# Designing a minibinder for a Pasteurellaceae plasmid stabilization system protein

Target: MVPEMPPKKYVVSPQAHTNLENIFLNVAFYTCSYQSSEKLFDELFGTFELLALFPTMGIKGNLNGTREFYKRGYRIVYEVQDEYVIILAVLHCKQNIHKE

Starting binder: MSEKEKIQKLIFKPNDSPEFKKMIDDLIKNTKDETLKKKLKDLKKATSELDRLKKKLDILRYIEENEEEYDQRLEFRIRILERLYKEEEEANQ

The two are predicted to dock like this:
């Protein structure tokens, strides 16, 4: 019998919240669809939950103590704490988001 | 899918869509929370985008008040609706 592991929690930092809000609204603008943004949101938050369960799934980040995970062209920067994972930033890395 | 999850998925569907109409009617029929039922009926009656956003916010804030734990997904949806409400309010000024 495999014991059920208590899930680690995650917390979204203020910077990551701002990143996610802008991503949501930008995708809705480009696609003319809040449903497209909602789908992406579900995938990103599902990834945060997965990182809370498997904190070492990402690779080491540029800063000491950070890790990174890539999902749908987004770079999720996070930090592993004793009891939780902190989502530090969510950045678009491939699709010329800077043009906007 | 829980009632809370269904409501959160409903919020970003267009009110005039067949999916919204079916989902909101099912929620109204099945919910045992009389306060929530009234709020869902008020949302169904809303015709302006500003009023629809206000009713959607009212519902999500009600759900948040009844949460035992902080819900990151719910808070994010509330933040998005607040920005949309402010933009719509300014557009109507």

All structures and outcomes here are computed, and none has been confirmed by experiment.

## Design 1

Binder Leu84, in helix 5, rests on target Leu25 and Tyr34. Does Leu84Ile improve binding?

Prediction: No, binding stays about the same. Isoleucine, equally hydrophobic, reaches both partners. The starting binder remains the parent sequence, which changes only when a design improves on it.

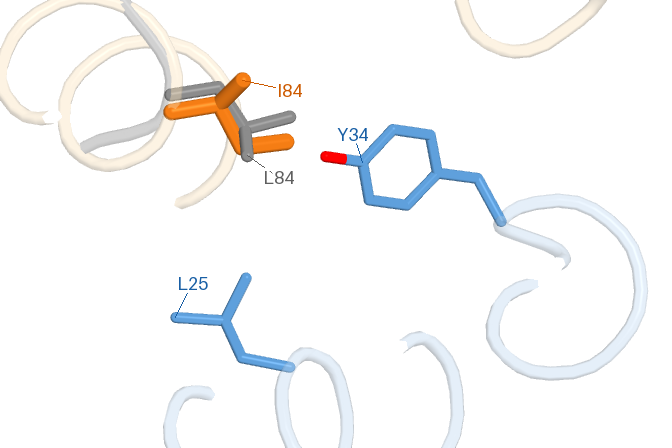
Leu84Ile beside target Leu25 and Tyr34, with the old side chain gray, the new one orange and target residues blue. The close-ups each come from a single predicted structure, whose polar contacts are dashed; the text counts only contacts that most of the models share.

## Design 2

Binder Arg73, in helix 5, forms salt bridges with target Asp42 and Glu49 and lies against Phe41 and Phe45. Does the Arg73Gln variant hold on as well as before?

Prediction: No, it holds less well. Glutamine keeps only the Phe45 contact. This acidic patch probably prefers a long, positive side chain.

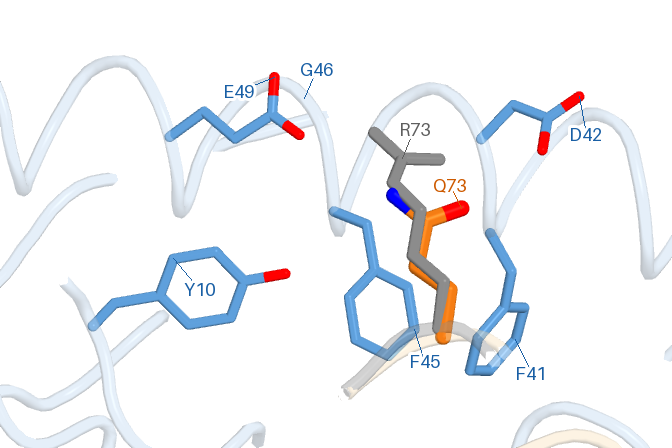
Arg73Gln near target Phe41, Asp42, Phe45 and Glu49.

## Design 3

In helix 5, binder Arg77 pairs with target Glu38 and Asp42 and touches Phe41. Ile80 meets target Glu21, Phe24 and Leu25, and Arg83 engages Glu21, Asn22 and Leu25. True or false: Arg77Asn/Ile80Lys/Arg83Phe weakens binding.

Prediction: True, it weakens. Asn77 has no lasting contact, Lys80 reaches target Phe24 and Glu38, and Phe83 keeps only Leu25. Lysine's new salt bridge may not repay those the arginines made.

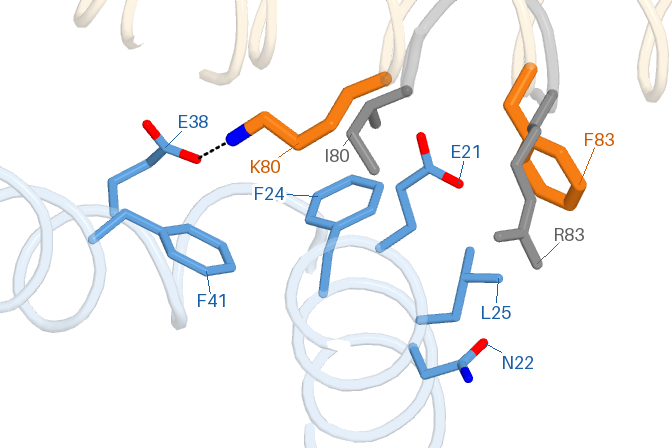
Ile80Lys and Arg83Phe near target Glu21, Phe24, Leu25 and Glu38.

## Design 4

Binder Gln72 touches target Tyr10, while Arg73 and Arg77 pair with the target's acidic patch. Is Gln72Ser/Arg73Ala/Arg77Ile a poorer binder than the parent sequence?

Prediction: Yes, it is poorer. Ser72 adds a hydrogen bond to the target's Val12 backbone, and Ala73 and Ile77 still touch Phe41. Losing both arginines' salt bridges probably outweighs this.

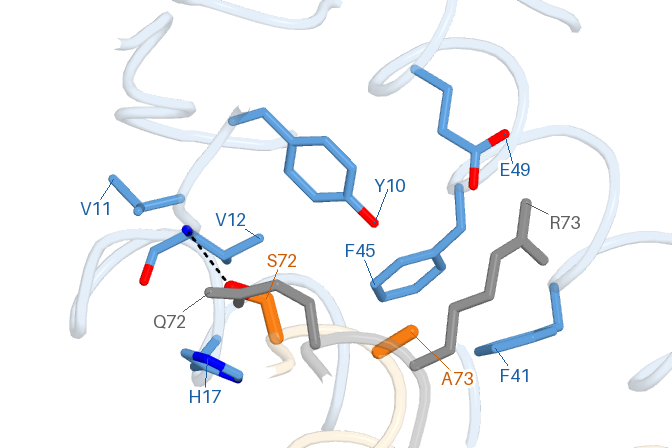
Gln72Ser and Arg73Ala near target Tyr10, Val12, Phe41 and Phe45.

## Design 5

Binder Phe76 nestles among target Leu20, Glu21, Phe24, Phe41 and Phe45, a helical turn from Gln72 (on target Tyr10) and Arg73 (on the acidic patch). What is expected of Gln72Glu/Arg73Asp/Phe76Ile?

Prediction: Probably much weaker binding. No reliable bound arrangement emerges. Two new negative charges near the acidic patch may repel it, though no edit is isolated.

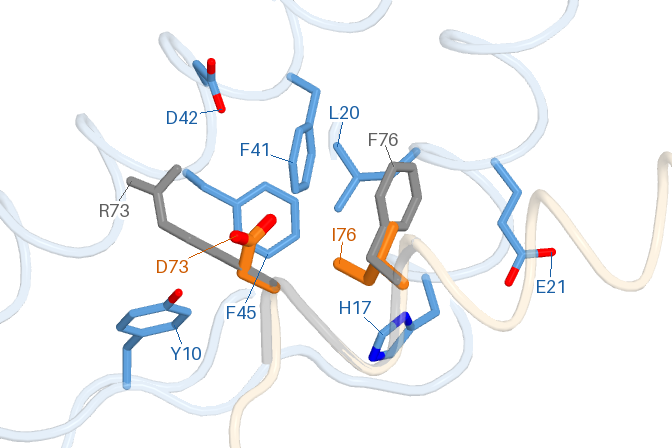
Arg73Asp and Phe76Ile, overlaid on the parent's pose, near target Leu20, Phe41, Asp42 and Phe45.

## Design 6

Binder Leu84 lies against target Leu25 and Tyr34. Does Leu84Ser improve binding?

Prediction: No, it binds worse. Serine hydrogen-bonds to Tyr34 but gives up the packing on both residues. Since isoleucine is tolerated, nonpolar bulk seems to matter here.

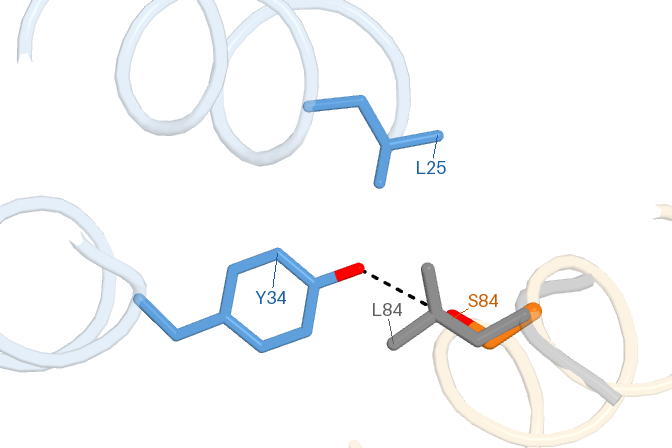
Leu84Ser beside target Leu25 and Tyr34.

## Design 7

Binder Phe76 occupies the largely hydrophobic pocket of target Leu20, Glu21, Phe24, Phe41 and Phe45. Does the Phe76Leu variant hold on as well as before?

Prediction: Yes, and even better. Leucine keeps all those partners but Phe24, and binder Gln72 now reaches target Val11 and Val12. The smaller side chain may let the helix settle more comfortably, although Arg73 and Arg77 each lose a salt bridge. This becomes the parent sequence.

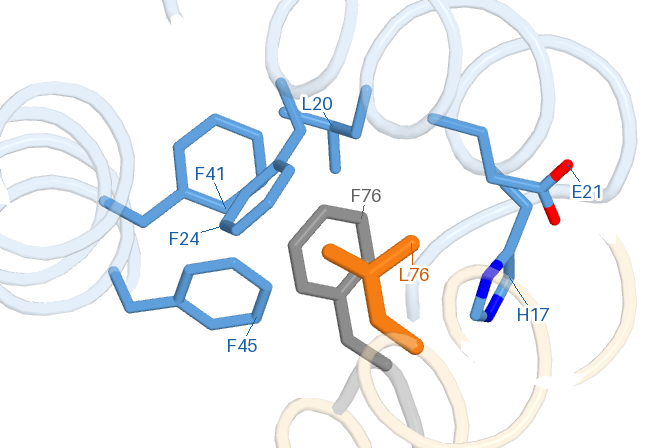
Phe76Leu among target Leu20, Glu21, Phe24, Phe41 and Phe45.

## Design 8

Binder Phe12, in helix 1, contacts target Phe24, Tyr34 and Glu38 and makes a backbone hydrogen bond to Gln35. True or false: Phe12Tyr weakens binding.

Prediction: True, and by a lot. The packing survives, but the hydrogen bond goes. The added hydroxyl may be too bulky or polar for this site.

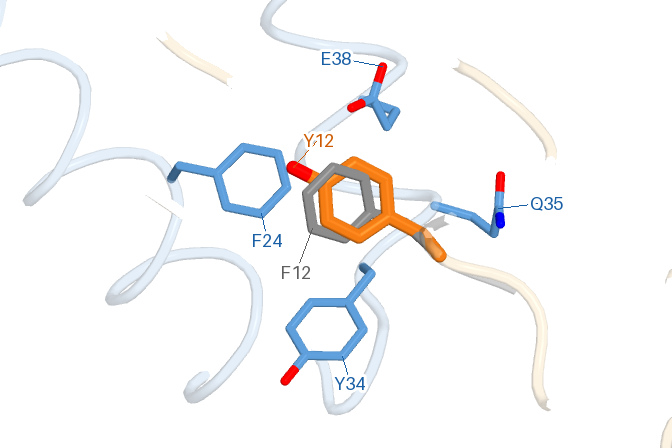
Phe12Tyr near target Phe24, Tyr34, Gln35 and Glu38.

## Design 9

Binder Lys9, in helix 1, pairs with target Glu38 and Asp42. Phe12 lies on target Phe24, Tyr34 and Glu38, and Glu75, in helix 5, touches His17. Is Lys9Tyr/Phe12Leu/Glu75Asp a poorer binder than the parent sequence?

Prediction: Yes, far poorer. The binder finds no dependable placement. Losing lysine's charge is one plausible cause among three edits.

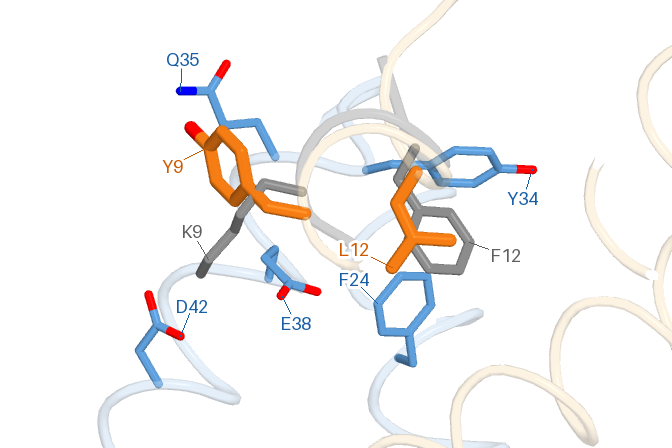
Lys9Tyr and Phe12Leu near target Phe24, Tyr34, Glu38 and Asp42.

## Design 10

Binder Phe12 lies on target Phe24, Tyr34 and Glu38, Gln72 on the Tyr10–Val12 strand, and Leu76 in the hydrophobic pocket. What is expected of Phe12Ile/Gln72His/Leu76Ala?

Prediction: Probably improved binding. Ile12 keeps the packing without the Gln35 hydrogen bond, so that bond appears dispensable. His72 bonds to the target's Tyr10 backbone and touches Tyr10 and Phe45, while Ala76 retains Phe41 and Phe45.

Binder Pro14 gains target Tyr34, Ile80 gains Phe41, and Arg79 bonds to His17, though Lys9 loses Glu38. Smaller residues at 12 and 76 may allow a snugger fit, but the credit cannot be divided. All three edits enter the parent sequence.

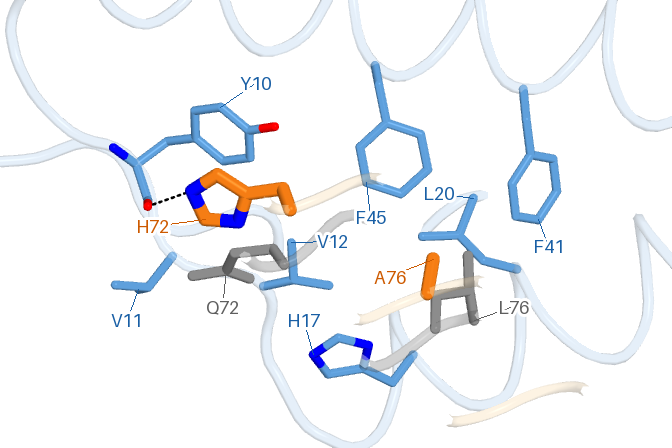
Gln72His and Leu76Ala near target Tyr10, Val12, Phe41 and Phe45.

## Design 11

Binder Gln8, in helix 1, has no lasting contact with the target. Does Gln8Met improve binding?

Prediction: No, it binds far worse. Methionine only grazes target Glu38, binder Pro14 leaves Tyr34, and Arg77 regains Asp42. These small shifts do not explain the drop.

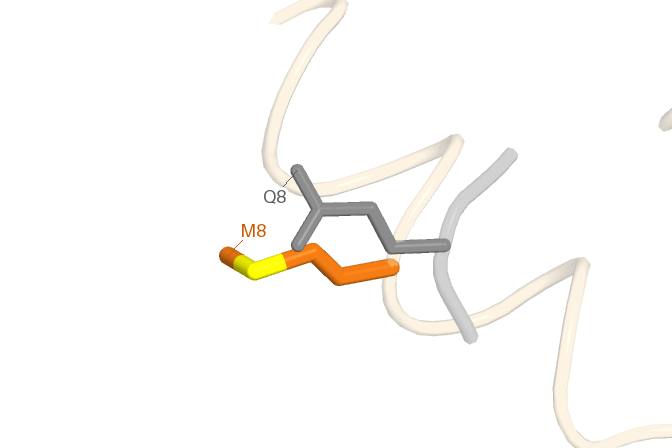
Gln8Met, with no target residue close enough to draw.

## Design 12

Binder Asp26, in helix 2, lies away from the interface. Does the Asp26Glu variant hold on as well as before?

Prediction: Yes, about as well. Glutamate keeps the charge and likewise has no target partner. The parent sequence stays unchanged.

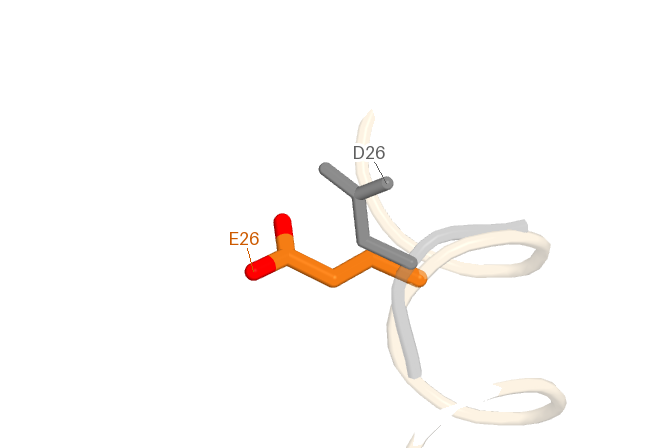
Asp26Glu, with no target residue in range.

## Design 13

The binder's own Glu49, in helix 4, makes no regular target contact. True or false: Glu49Lys weakens binding.

Prediction: True, it becomes much weaker. Lysine makes no contact either, and binder Arg79 loses its hydrogen bond to target His17. The charge reversal might disturb the binder's fold, but the contacts leave the cause unclear.

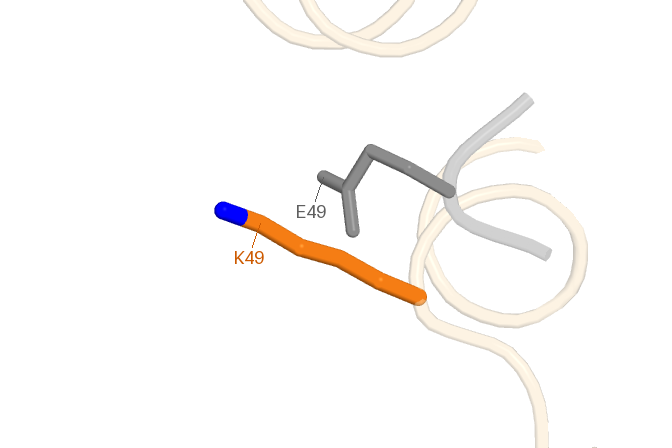
Binder Glu49Lys, with no target residue near enough to show.

## Design 14

Binder Lys13, in a loop, brushes target Tyr34 and Gln35. Glu19, in helix 2, has no target partner, and Arg77 pairs with target Glu38. Is Lys13Arg/Glu19Ile/Arg77Gln a poorer binder than the parent sequence?

Prediction: Yes, far poorer. None of the new residues keeps hold of the target, and the binder shifts, losing packing at Pro14, His72 and Ala76. The missing salt bridge may contribute.

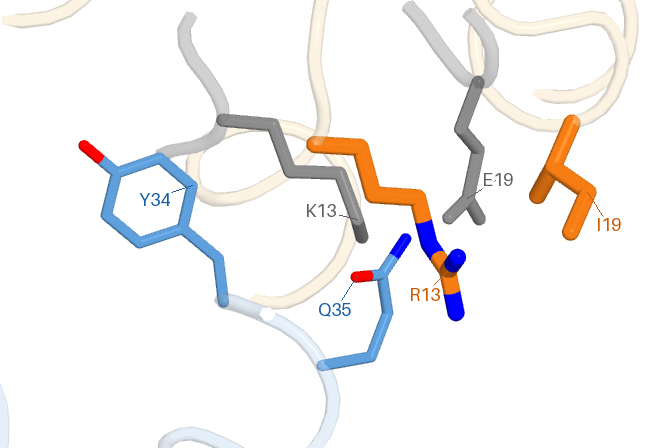
Lys13Arg and Glu19Ile, with target Tyr34 and Gln35.

## Design 15

Binder Ala76 touches target Phe41 and Phe45, Ile80 meets Glu21, Phe24 and Phe41, and Arg83 engages Glu21, Asn22 and Leu25. What is expected of Ala76Pro/Ile80Glu/Arg83Leu?

Prediction: Probably much weaker binding. No convincing complex forms. Proline may kink helix 5, glutamate puts charge against aromatic rings, and leucine cannot form a salt bridge; any could contribute.

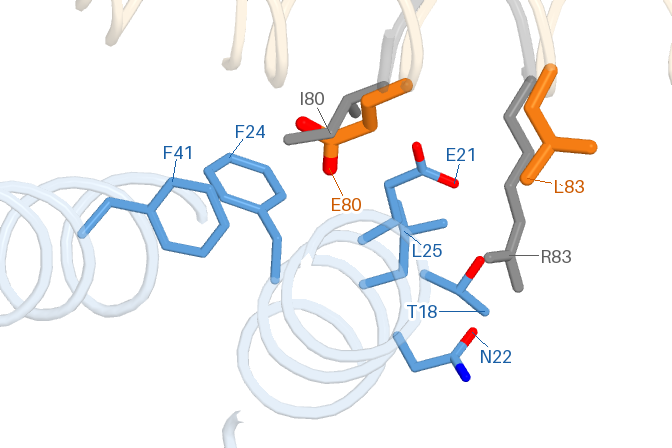
Ile80Glu and Arg83Leu, overlaid on the parent's pose, near target Glu21, Asn22, Phe24 and Leu25.

## Design 16

Binder Arg73 pairs with target Asp42 and touches Phe45, Ile80 lies on Glu21, Phe24 and Phe41, and Arg83 engages Glu21, Asn22 and Leu25. Does Arg73Glu/Ile80Gly/Arg83Pro improve binding?

Prediction: No, it binds far worse. The binder's position becomes uncertain. Glu73 likely repels target Asp42, while glycine and proline remove contacts and tend to destabilize helices.

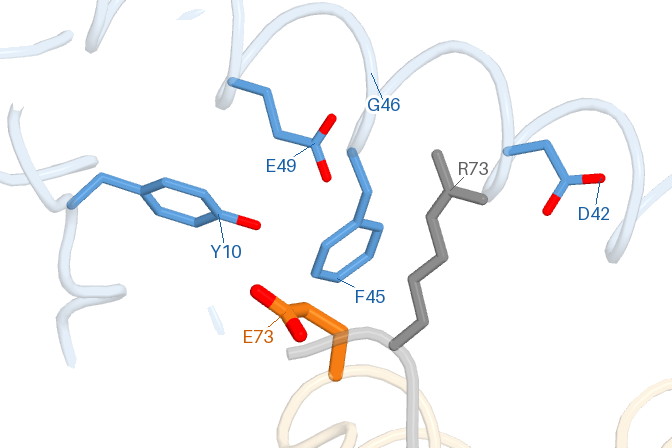
Arg73Glu, overlaid on the parent's pose, near target Asp42, Phe45 and Glu49.

## What the predictions favor

The best binder is design 10, carrying Phe12Ile/Gln72His/Phe76Ala relative to the start. It is predicted to bind far better, with a confidently modelled interface.

Final sequence: MSEKEKIQKLIIKPNDSPEFKKMIDDLIKNTKDETLKKKLKDLKKATSELDRLKKKLDILRYIEENEEEYDHRLEARIRILERLYKEEEEANQ

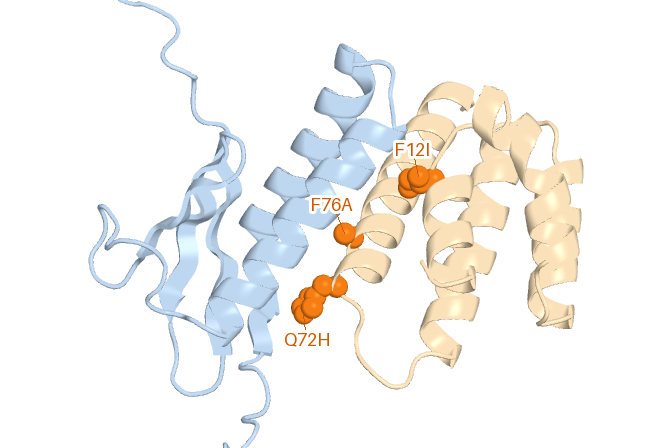
The final complex, with the target pale blue, the binder pale orange and the side chains changed from the start as orange spheres.

The predictions favor a hydrophobic center on binder helices 1 and 5: Ile12, Ala76, Ile80 and Leu84 cover target Phe24, Leu25, Tyr34, Phe41 and Phe45. Position 76 appears to prefer something smaller than phenylalanine, and 84 accepts leucine or isoleucine. His72 adds a hydrogen bond to the target's strand, though its benefit is not isolated.

Around this center, they favor long, positive side chains: binder Lys9 and Arg73 for target Asp42, Arg77 for Glu38, and Arg79 and Arg83 near Glu21. Only Arg73 has support from a single edit.

They disfavor Tyr12, Gln73 and Ser84 in the binder and, on evidence from combined edits, acidic residues at 73 or 80 and proline or glycine in helix 5. Even positions without target contacts call for care, since Gln8Met and Glu49Lys each sharply reduce predicted binding.